Interviewer: The target is a tail assembly chaperone from Sphingomonas: MFKMIQNPEFDATIEGAMPGDEADDFTFKARFVAMSSEERKAFDMATVDGTTAFLRAVFIGFSEVTDAADKPVPYSETSRDWLIQQDWTRGPLLRTYFKAIVGAALGN

The starting design is a 73-residue minibinder: MLSEATRRALERALRVIRYANEGDYPDAIDEFVALLETRSYDEVIELLREAARRRGSSVTEKARKLIDVLENA

Modelled complex:
Amino acid sequence: MFKMIQNPEFDATIEGAMPGDEADDFTFKARFVAMSSEERKAFDMATVDGTTAFLRAVFIGFSEVTDAADKPVPYSETSRDWLIQQDWTRGPLLRTYFKAIVGAALGN
Amino acid sequence: MLSEATRRALERALRVIRYANEGDYPDAIDEFVALLETRSYDEVIELLREAARRRGSSVTEKARKLIDVLENA
């Protein structure tokens, strides 16, 4: 049986490391929406702006994020954009998204 | 003569193929995403195809399937 689901959503755990002497590992939960290859082609992944726009389109939620005072940071487009702008979170977001997409396609 | 940047990118693409041959898809995808830092998606797919051509008969079905999946992702 085939279920027609356009742009399914999924959760994934983001794992990364802060740069510097403390090299602290971090995790948080991200909500993604999968996009088709046709939709992805609208984004110029060779540029920072294009990658940022791609992540804005697929990274649509998060949880388990706290500020410097250990207070929870709720999801908002502003806080989502802040995370996308950090070099140490952009890579983990991209890798985790593509690992999930490829894992689903190969696991069929 | 290939530029140094092109040579390094091809070496990374060859690592994608090697990891995929071994079934190590997480490491293959790490290298794939690293290629996207300086190249468009279509350019990276073409680079993977060139790397596969250079490896010839050593390219496994696992690696061919990964390239196909990435092209359509």
């Amino acid at each position: 049986m085939f279920k027609m689901i356009q742009n399914p959503e999924f959760d994934a755990t983001i794992e990364g490391a802060m740069p510097g002497d403390e090299a602290d590992d971090f995790t948080f939960k991200a909500r993604f929406v999968a996009m088709s290859s046709e939709e992805r082609k609208a984004f110029d992944m060779a540029t920072v702006d294009g990658t940022t726009a791609f992540l804005r389109a697929v990274f649509i939620g998060f949880s388990e994020v706290t500020d410097a005072a250990d207070k929870p940071v709720p999801y908002s487009e502003t806080s989502r954009d802040w995370l996308i702008q950090q070099d140490w979170t952009r890579g983990p977001l991209l890798r985790t998204y593509f690992k999930a997409i490829v894992g689903a396609a190969l696991g069929n | 003569m290939l530029s140094e940047a092109t040579r390094r990118a091809l070496e990374r693409a060859l690592r994608v193929i090697r990891y995929a041959n071994e079934g190590d898809y997480p490491d293959a995808i790490d290298e794939f995403v690293a290629l996207l830092e300086t190249r468009s998606y279509d350019e990276v797919i073409e680079l993977l195809r060139e790397a596969a051509r250079r490896r010839g008969s050593s390219v496994t079905e696992k690696a061919r399937k990964l390239i196909d999946v990435l092209e359509n992702a």

Where do they meet?

Designer: The binder's second and fourth helices lie against a target helix bearing Leu94, Phe98, Val102 and Leu106, a hydrophobic strip edged by Arg95 and Lys99. Beside it lies a more polar stretch of the target, from Ser37 to Ala46. All structures and binding effects here come from computation rather than measurement.

Interviewer: What do P26Q, I29Y and V33Y do in the second helix?

Designer: They are predicted to impair binding severely. Binder Ile29 originally rests against target Phe98, Lys99 and Val102, and binder Val33 against Leu94 and Arg95. Two tyrosines may be too bulky there, but no reliable complex emerges to confirm that.

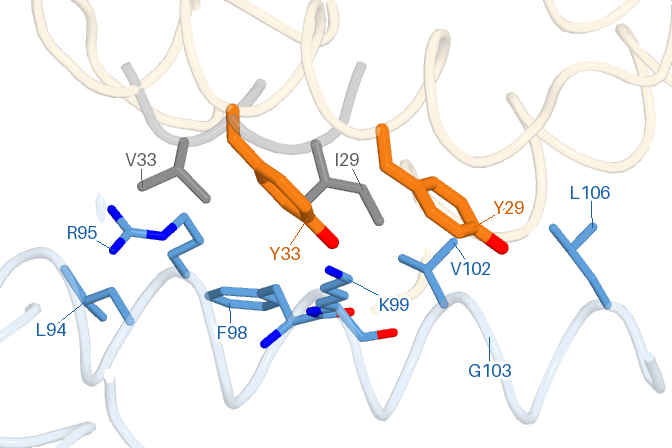
I29Y and V33Y near target Leu94, Phe98 and Val102, with old side chains gray, new ones orange and target residues blue. Dashes in these pictures mark polar contacts in a single prediction; the text goes by what most predictions agree on, which may be fewer bonds.

Interviewer: And R39E, Y41N, L66I and E71S?

Designer: A large predicted loss, with no dependable placement of the binder. Of the four original residues, only Tyr41 in the third helix makes substantial contact, with target Arg40 and Phe98. Losing its ring is a plausible cause, though not an isolated one.

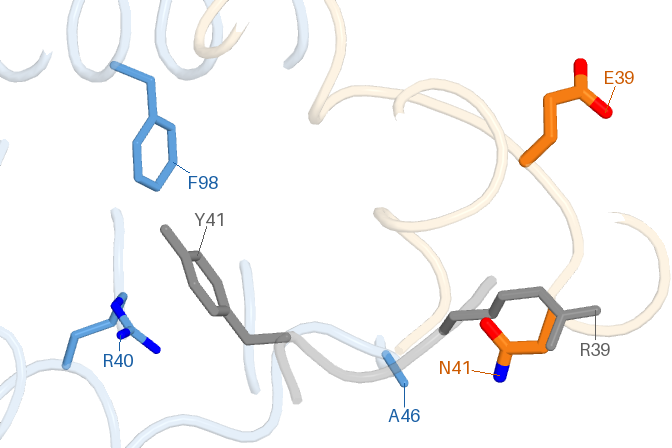
Y41N and R39E laid onto the earlier pose, near target Arg40, Ala46 and Phe98.

Interviewer: What about A73H, at the binder's tip?

Designer: It is expected to reduce affinity. Histidine keeps alanine's backbone hydrogen bond to target Arg40, adds one to Ser37 and touches Ile101. These extra contacts don't explain the loss.

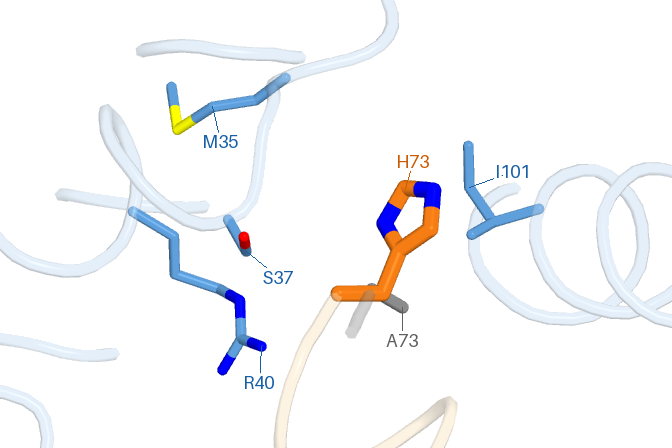
A73H beside target Ser37, Arg40 and Ile101.

Interviewer: How does L36M fare in the second helix?

Designer: It is predicted to impair binding greatly. Leucine spans target Met45 and Phe98, whereas methionine keeps only Phe98. The branched side chain may bridge the two halves of the site better than a flexible, linear one.

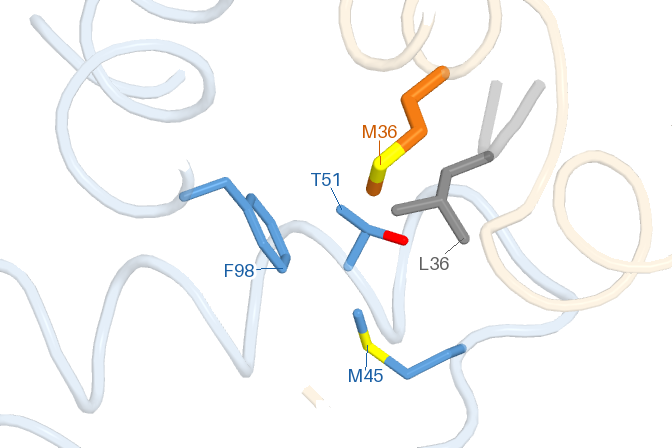
L36M with target Met45, Thr51 and Phe98.

Interviewer: And I29V?

Designer: This mutation is predicted to improve binding, and the design becomes the baseline, the one later mutations build on. Valine retains target Phe98, Lys99 and Val102, while binder Tyr25, Pro26 and Leu66 gain contacts. Removing one carbon may let the helices settle closer.

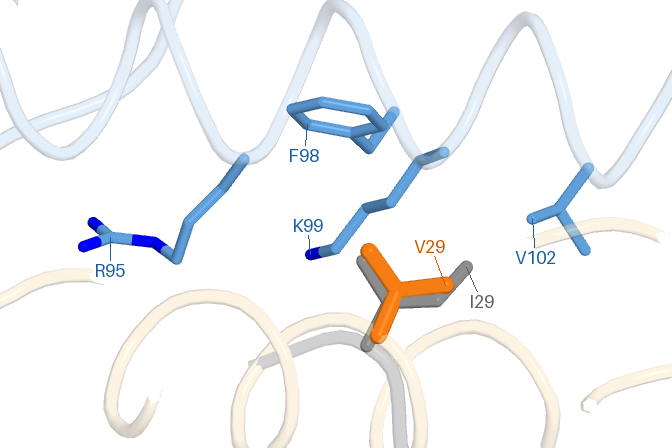
I29V among target Phe98, Lys99 and Val102.

Interviewer: What happens with V29I, Y41F and K65R?

Designer: A large predicted loss. Binder Arg65 adds a hydrogen bond to the backbone of target Ala105, and binder Phe41 keeps tyrosine's partners, but the binder's Tyr25, Pro26 and Leu36 lose contacts. Restoring isoleucine probably contributes, since it undoes the preceding gain.

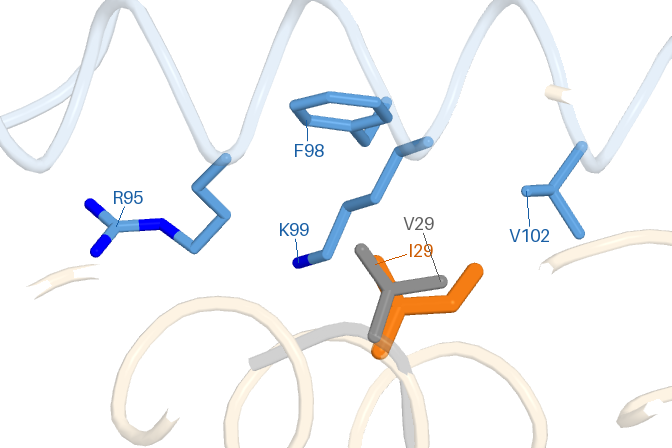
V29I among target Phe98, Lys99 and Val102.

Interviewer: How about T38V, S40K, L66F and A73S?

Designer: Together they are expected to enhance affinity, and all four enter the baseline. Binder Lys40, in a loop, reaches target Asp44, and binder Ser73 hydrogen-bonds to target Ser37 and Arg40. The binder's Leu36 and Tyr41 also gain hydrogen bonds, while its Val38 stays peripheral and Phe66 keeps leucine's partners. A better hold on the polar stretch may outweigh some lost packing at target Val102.

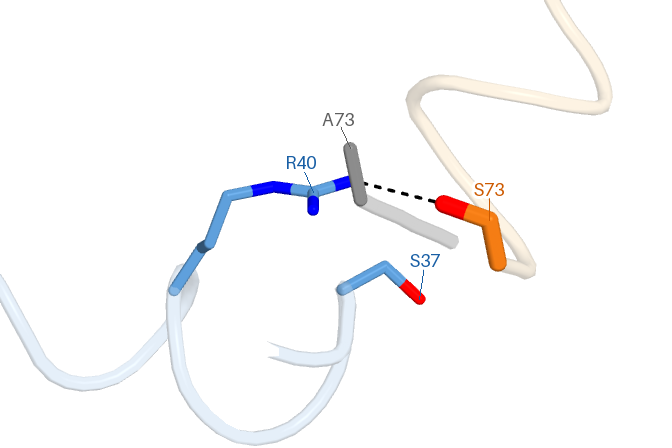
A73S near target Ser37 and Arg40, with the old binder laid onto the new pose.

Interviewer: And L14E, P26D and E71D?

Designer: A predicted gain, so these are carried forward too. In the fourth helix, binder Asp71 keeps glutamate's backbone hydrogen bonds and adds a salt bridge to target Lys41. Binder Asp26 lies against target Lys99 as proline did, and binder Glu14 has no lasting contact. Added negative charge may suit this basic site, but no single mutation can take the credit.

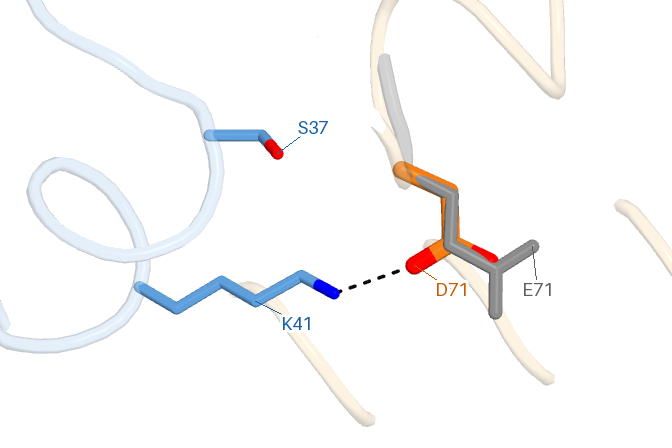
E71D with target Ser37 and Lys41.

Interviewer: What does Y41Q do alone?

Designer: It is predicted to impair binding. Tyrosine lies against target Arg40, Lys41, Met45 and Phe98; glutamine retains only Arg40, and binder Asp71 loses its salt bridge. Because glutamine still forms hydrogen bonds, the ring's broad surface is probably what is missed.

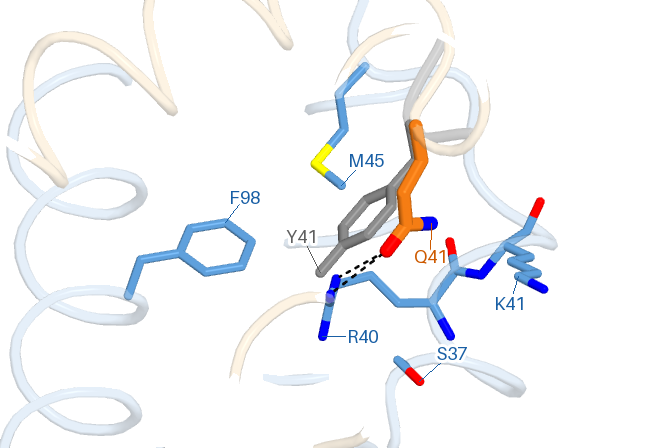
Y41Q amid target Arg40, Lys41, Met45 and Phe98.

Interviewer: What about Y25L, V33D and D71N?

Designer: They are expected to reduce affinity sharply. Binder Leu25 still meets target Val102 and Leu106, but binder Asp33 only grazes Leu94, Arg95 and Phe98, where valine sat snugly. Neutral Asn71 on the binder also gives up the salt bridge to target Lys41. Either of those two changes could be costly.

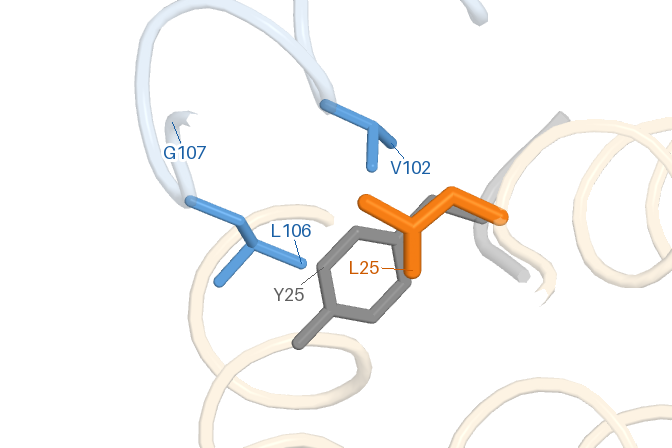
Y25L beside target Val102, Leu106 and Gly107.

Interviewer: And S73H?

Designer: Predicted binding is essentially unchanged, and serine stays. Histidine loses the hydrogen bond to target Arg40 but preserves the backbone bonds to Ser37, suggesting that serine's hydroxyl is dispensable here.

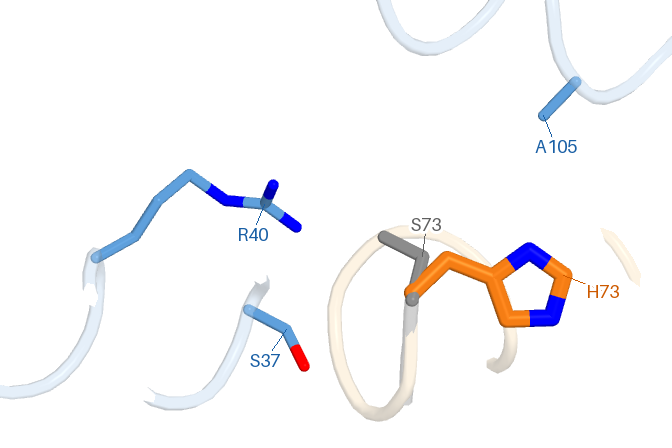
S73H near target Ser37, Arg40 and Ala105.

Interviewer: Does F66L matter?

Designer: It is expected to leave affinity about level, so the baseline keeps phenylalanine. Both side chains touch target Val102 and Leu106, and either seems adequate, although binder Leu70 loses touch with target Phe98.

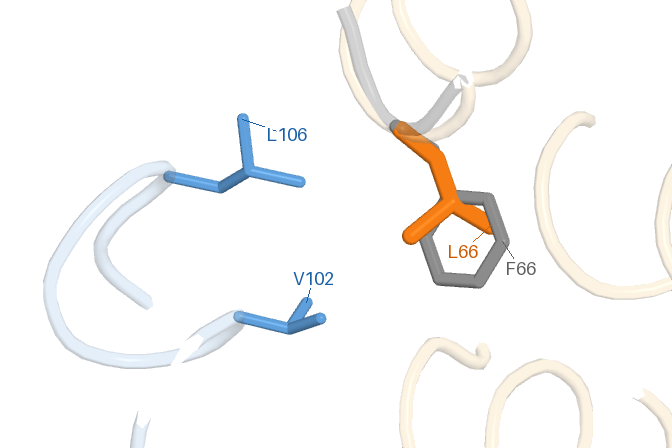
F66L against target Val102 and Leu106.

Interviewer: What comes of D26P, V29T, K65E and N72S?

Designer: A predicted loss, despite new backbone bonds from binder Ser72 to target Ser37. Binder Thr29 lacks valine's contact with target Val102, and binder Pro26 hardly reaches Lys99. Threonine resembles valine in shape, but its hydroxyl may suit the hydrophobic strip poorly; the accompanying mutations leave that uncertain.

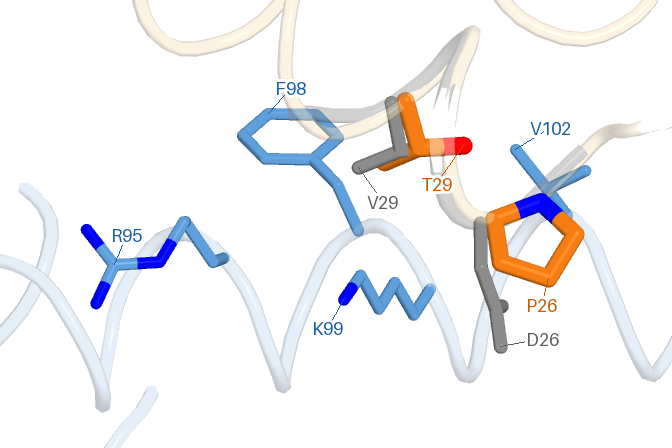
V29T and D26P near target Phe98, Lys99 and Val102.

Interviewer: And D26Q, V29L, F32M and K65M?

Designer: They are predicted to impair binding severely, leaving no trustworthy complex to inspect. In the baseline, binder Val29 and Phe32 both meet target Phe98. Enlarging one and removing the other's ring might spoil that fit.

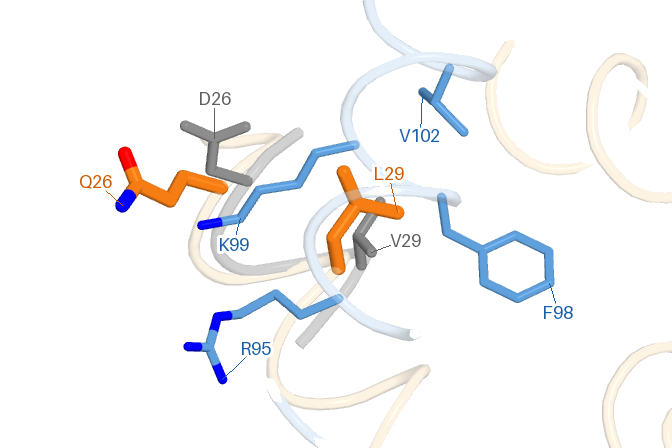
V29L and D26Q near target Phe98, Lys99 and Val102.

Interviewer: How do K65Q, F66L, D71E and S73H fare?

Designer: This design is expected to reduce affinity. Binder Gln65 largely loses lysine's contact with target Leu106, and binder Glu71 lacks the salt bridge to Lys41. F66L and S73H are each neutral alone, which points toward the other two mutations, though effects needn't add simply.

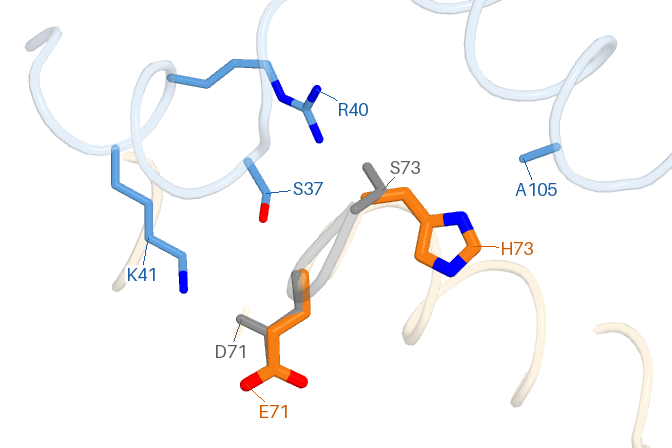
S73H and D71E with target Ser37, Arg40 and Lys41.

Interviewer: What about D42Q, in the third helix?

Designer: Little change in predicted binding, and aspartate stays. Its salt bridge with target Lys41 gives way to a hydrogen bond, which may be an adequate substitute.

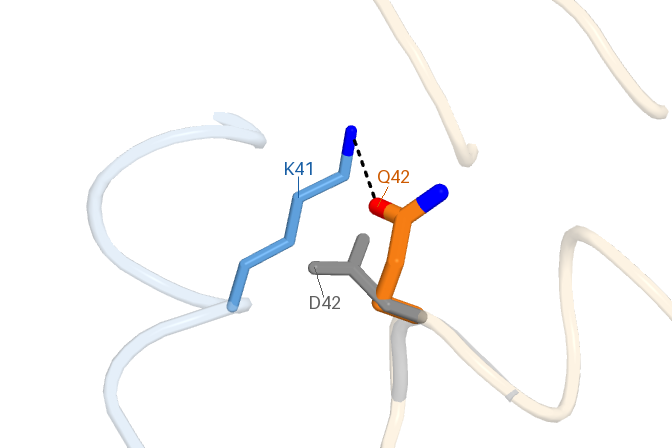
D42Q beside target Lys41.

Interviewer: And K40R?

Designer: Affinity is expected to hold steady, so lysine remains. Arginine keeps the contact with target Asp44 and adds a salt bridge, perhaps worth little in a loop where water can compete.

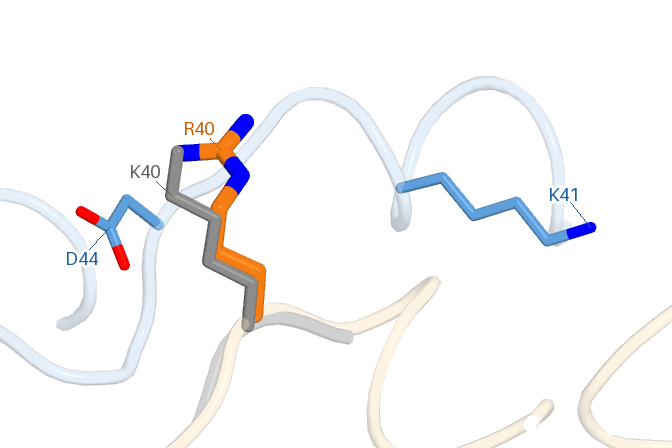
K40R near target Lys41 and Asp44.

Interviewer: What happens with V29A, D30Q, K40R and L70D?

Designer: A large predicted loss, with no credible bound arrangement. In the baseline, binder Asp30 pairs with target Arg95 and Lys99, while binder Val29 and Leu70 touch target Phe98. Removing that charge and hydrophobic surface is a likelier cause than K40R, which is neutral alone.

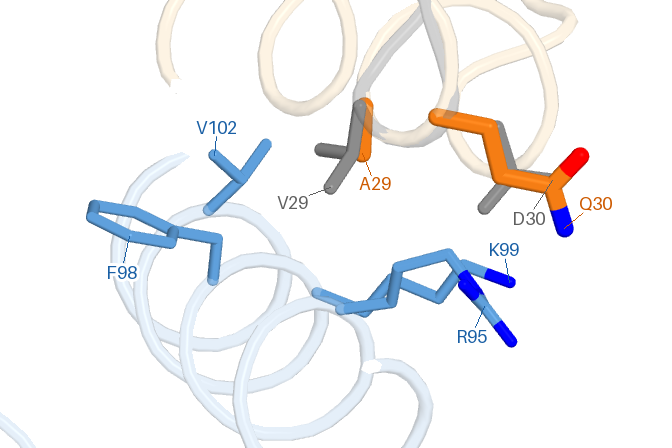
V29A and D30Q laid onto the earlier pose, near target Arg95, Phe98 and Lys99.

Interviewer: Which design comes out best overall?

Designer: The one carrying L14E, P26D, I29V, T38V, S40K, L66F, E71D and A73S, a large predicted gain over the start with a confidently modelled interface: MLSEATRRALERAERVIRYANEGDYDDAVDEFVALLEVRKYDEVIELLREAARRRGSSVTEKARKFIDVLDNS

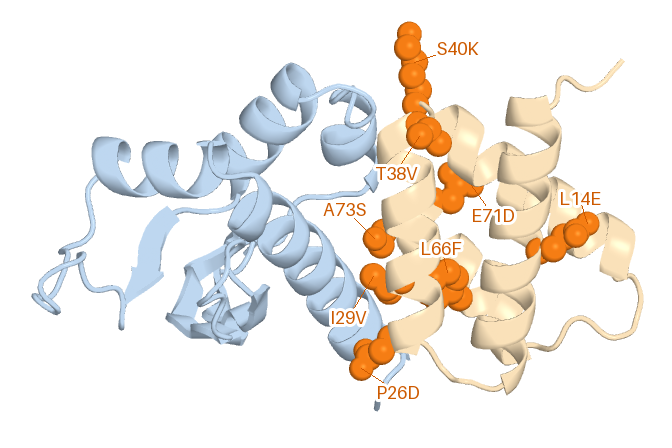
The final complex, with the target pale blue, the binder pale orange and side chains that differ from the start as orange spheres.

Interviewer: So what does this target want from a binder?

Designer: The predictions favor closely fitted hydrophobic cover over target Phe98, Val102 and Leu106. On the binder, single mutations support valine over isoleucine at 29, leucine over methionine at 36 and tyrosine over glutamine at 41. Its Tyr25, Phe32, Val33, Val69 and Leu70 extend that surface, along with phenylalanine or leucine at 66.

Around the edge, they favor binder Asp30 facing target Arg95 and Lys99, and binder Asp71 facing target Lys41, though that evidence comes from combined mutations. The binder's tail holds target Ser37 and Arg40 mostly through its backbone, and binder positions 40, 42 and 73 allow some variation. The changes to avoid appear to be extra bulk or polarity at 29 and 33, a charge at 70, and loss of the ring at 41.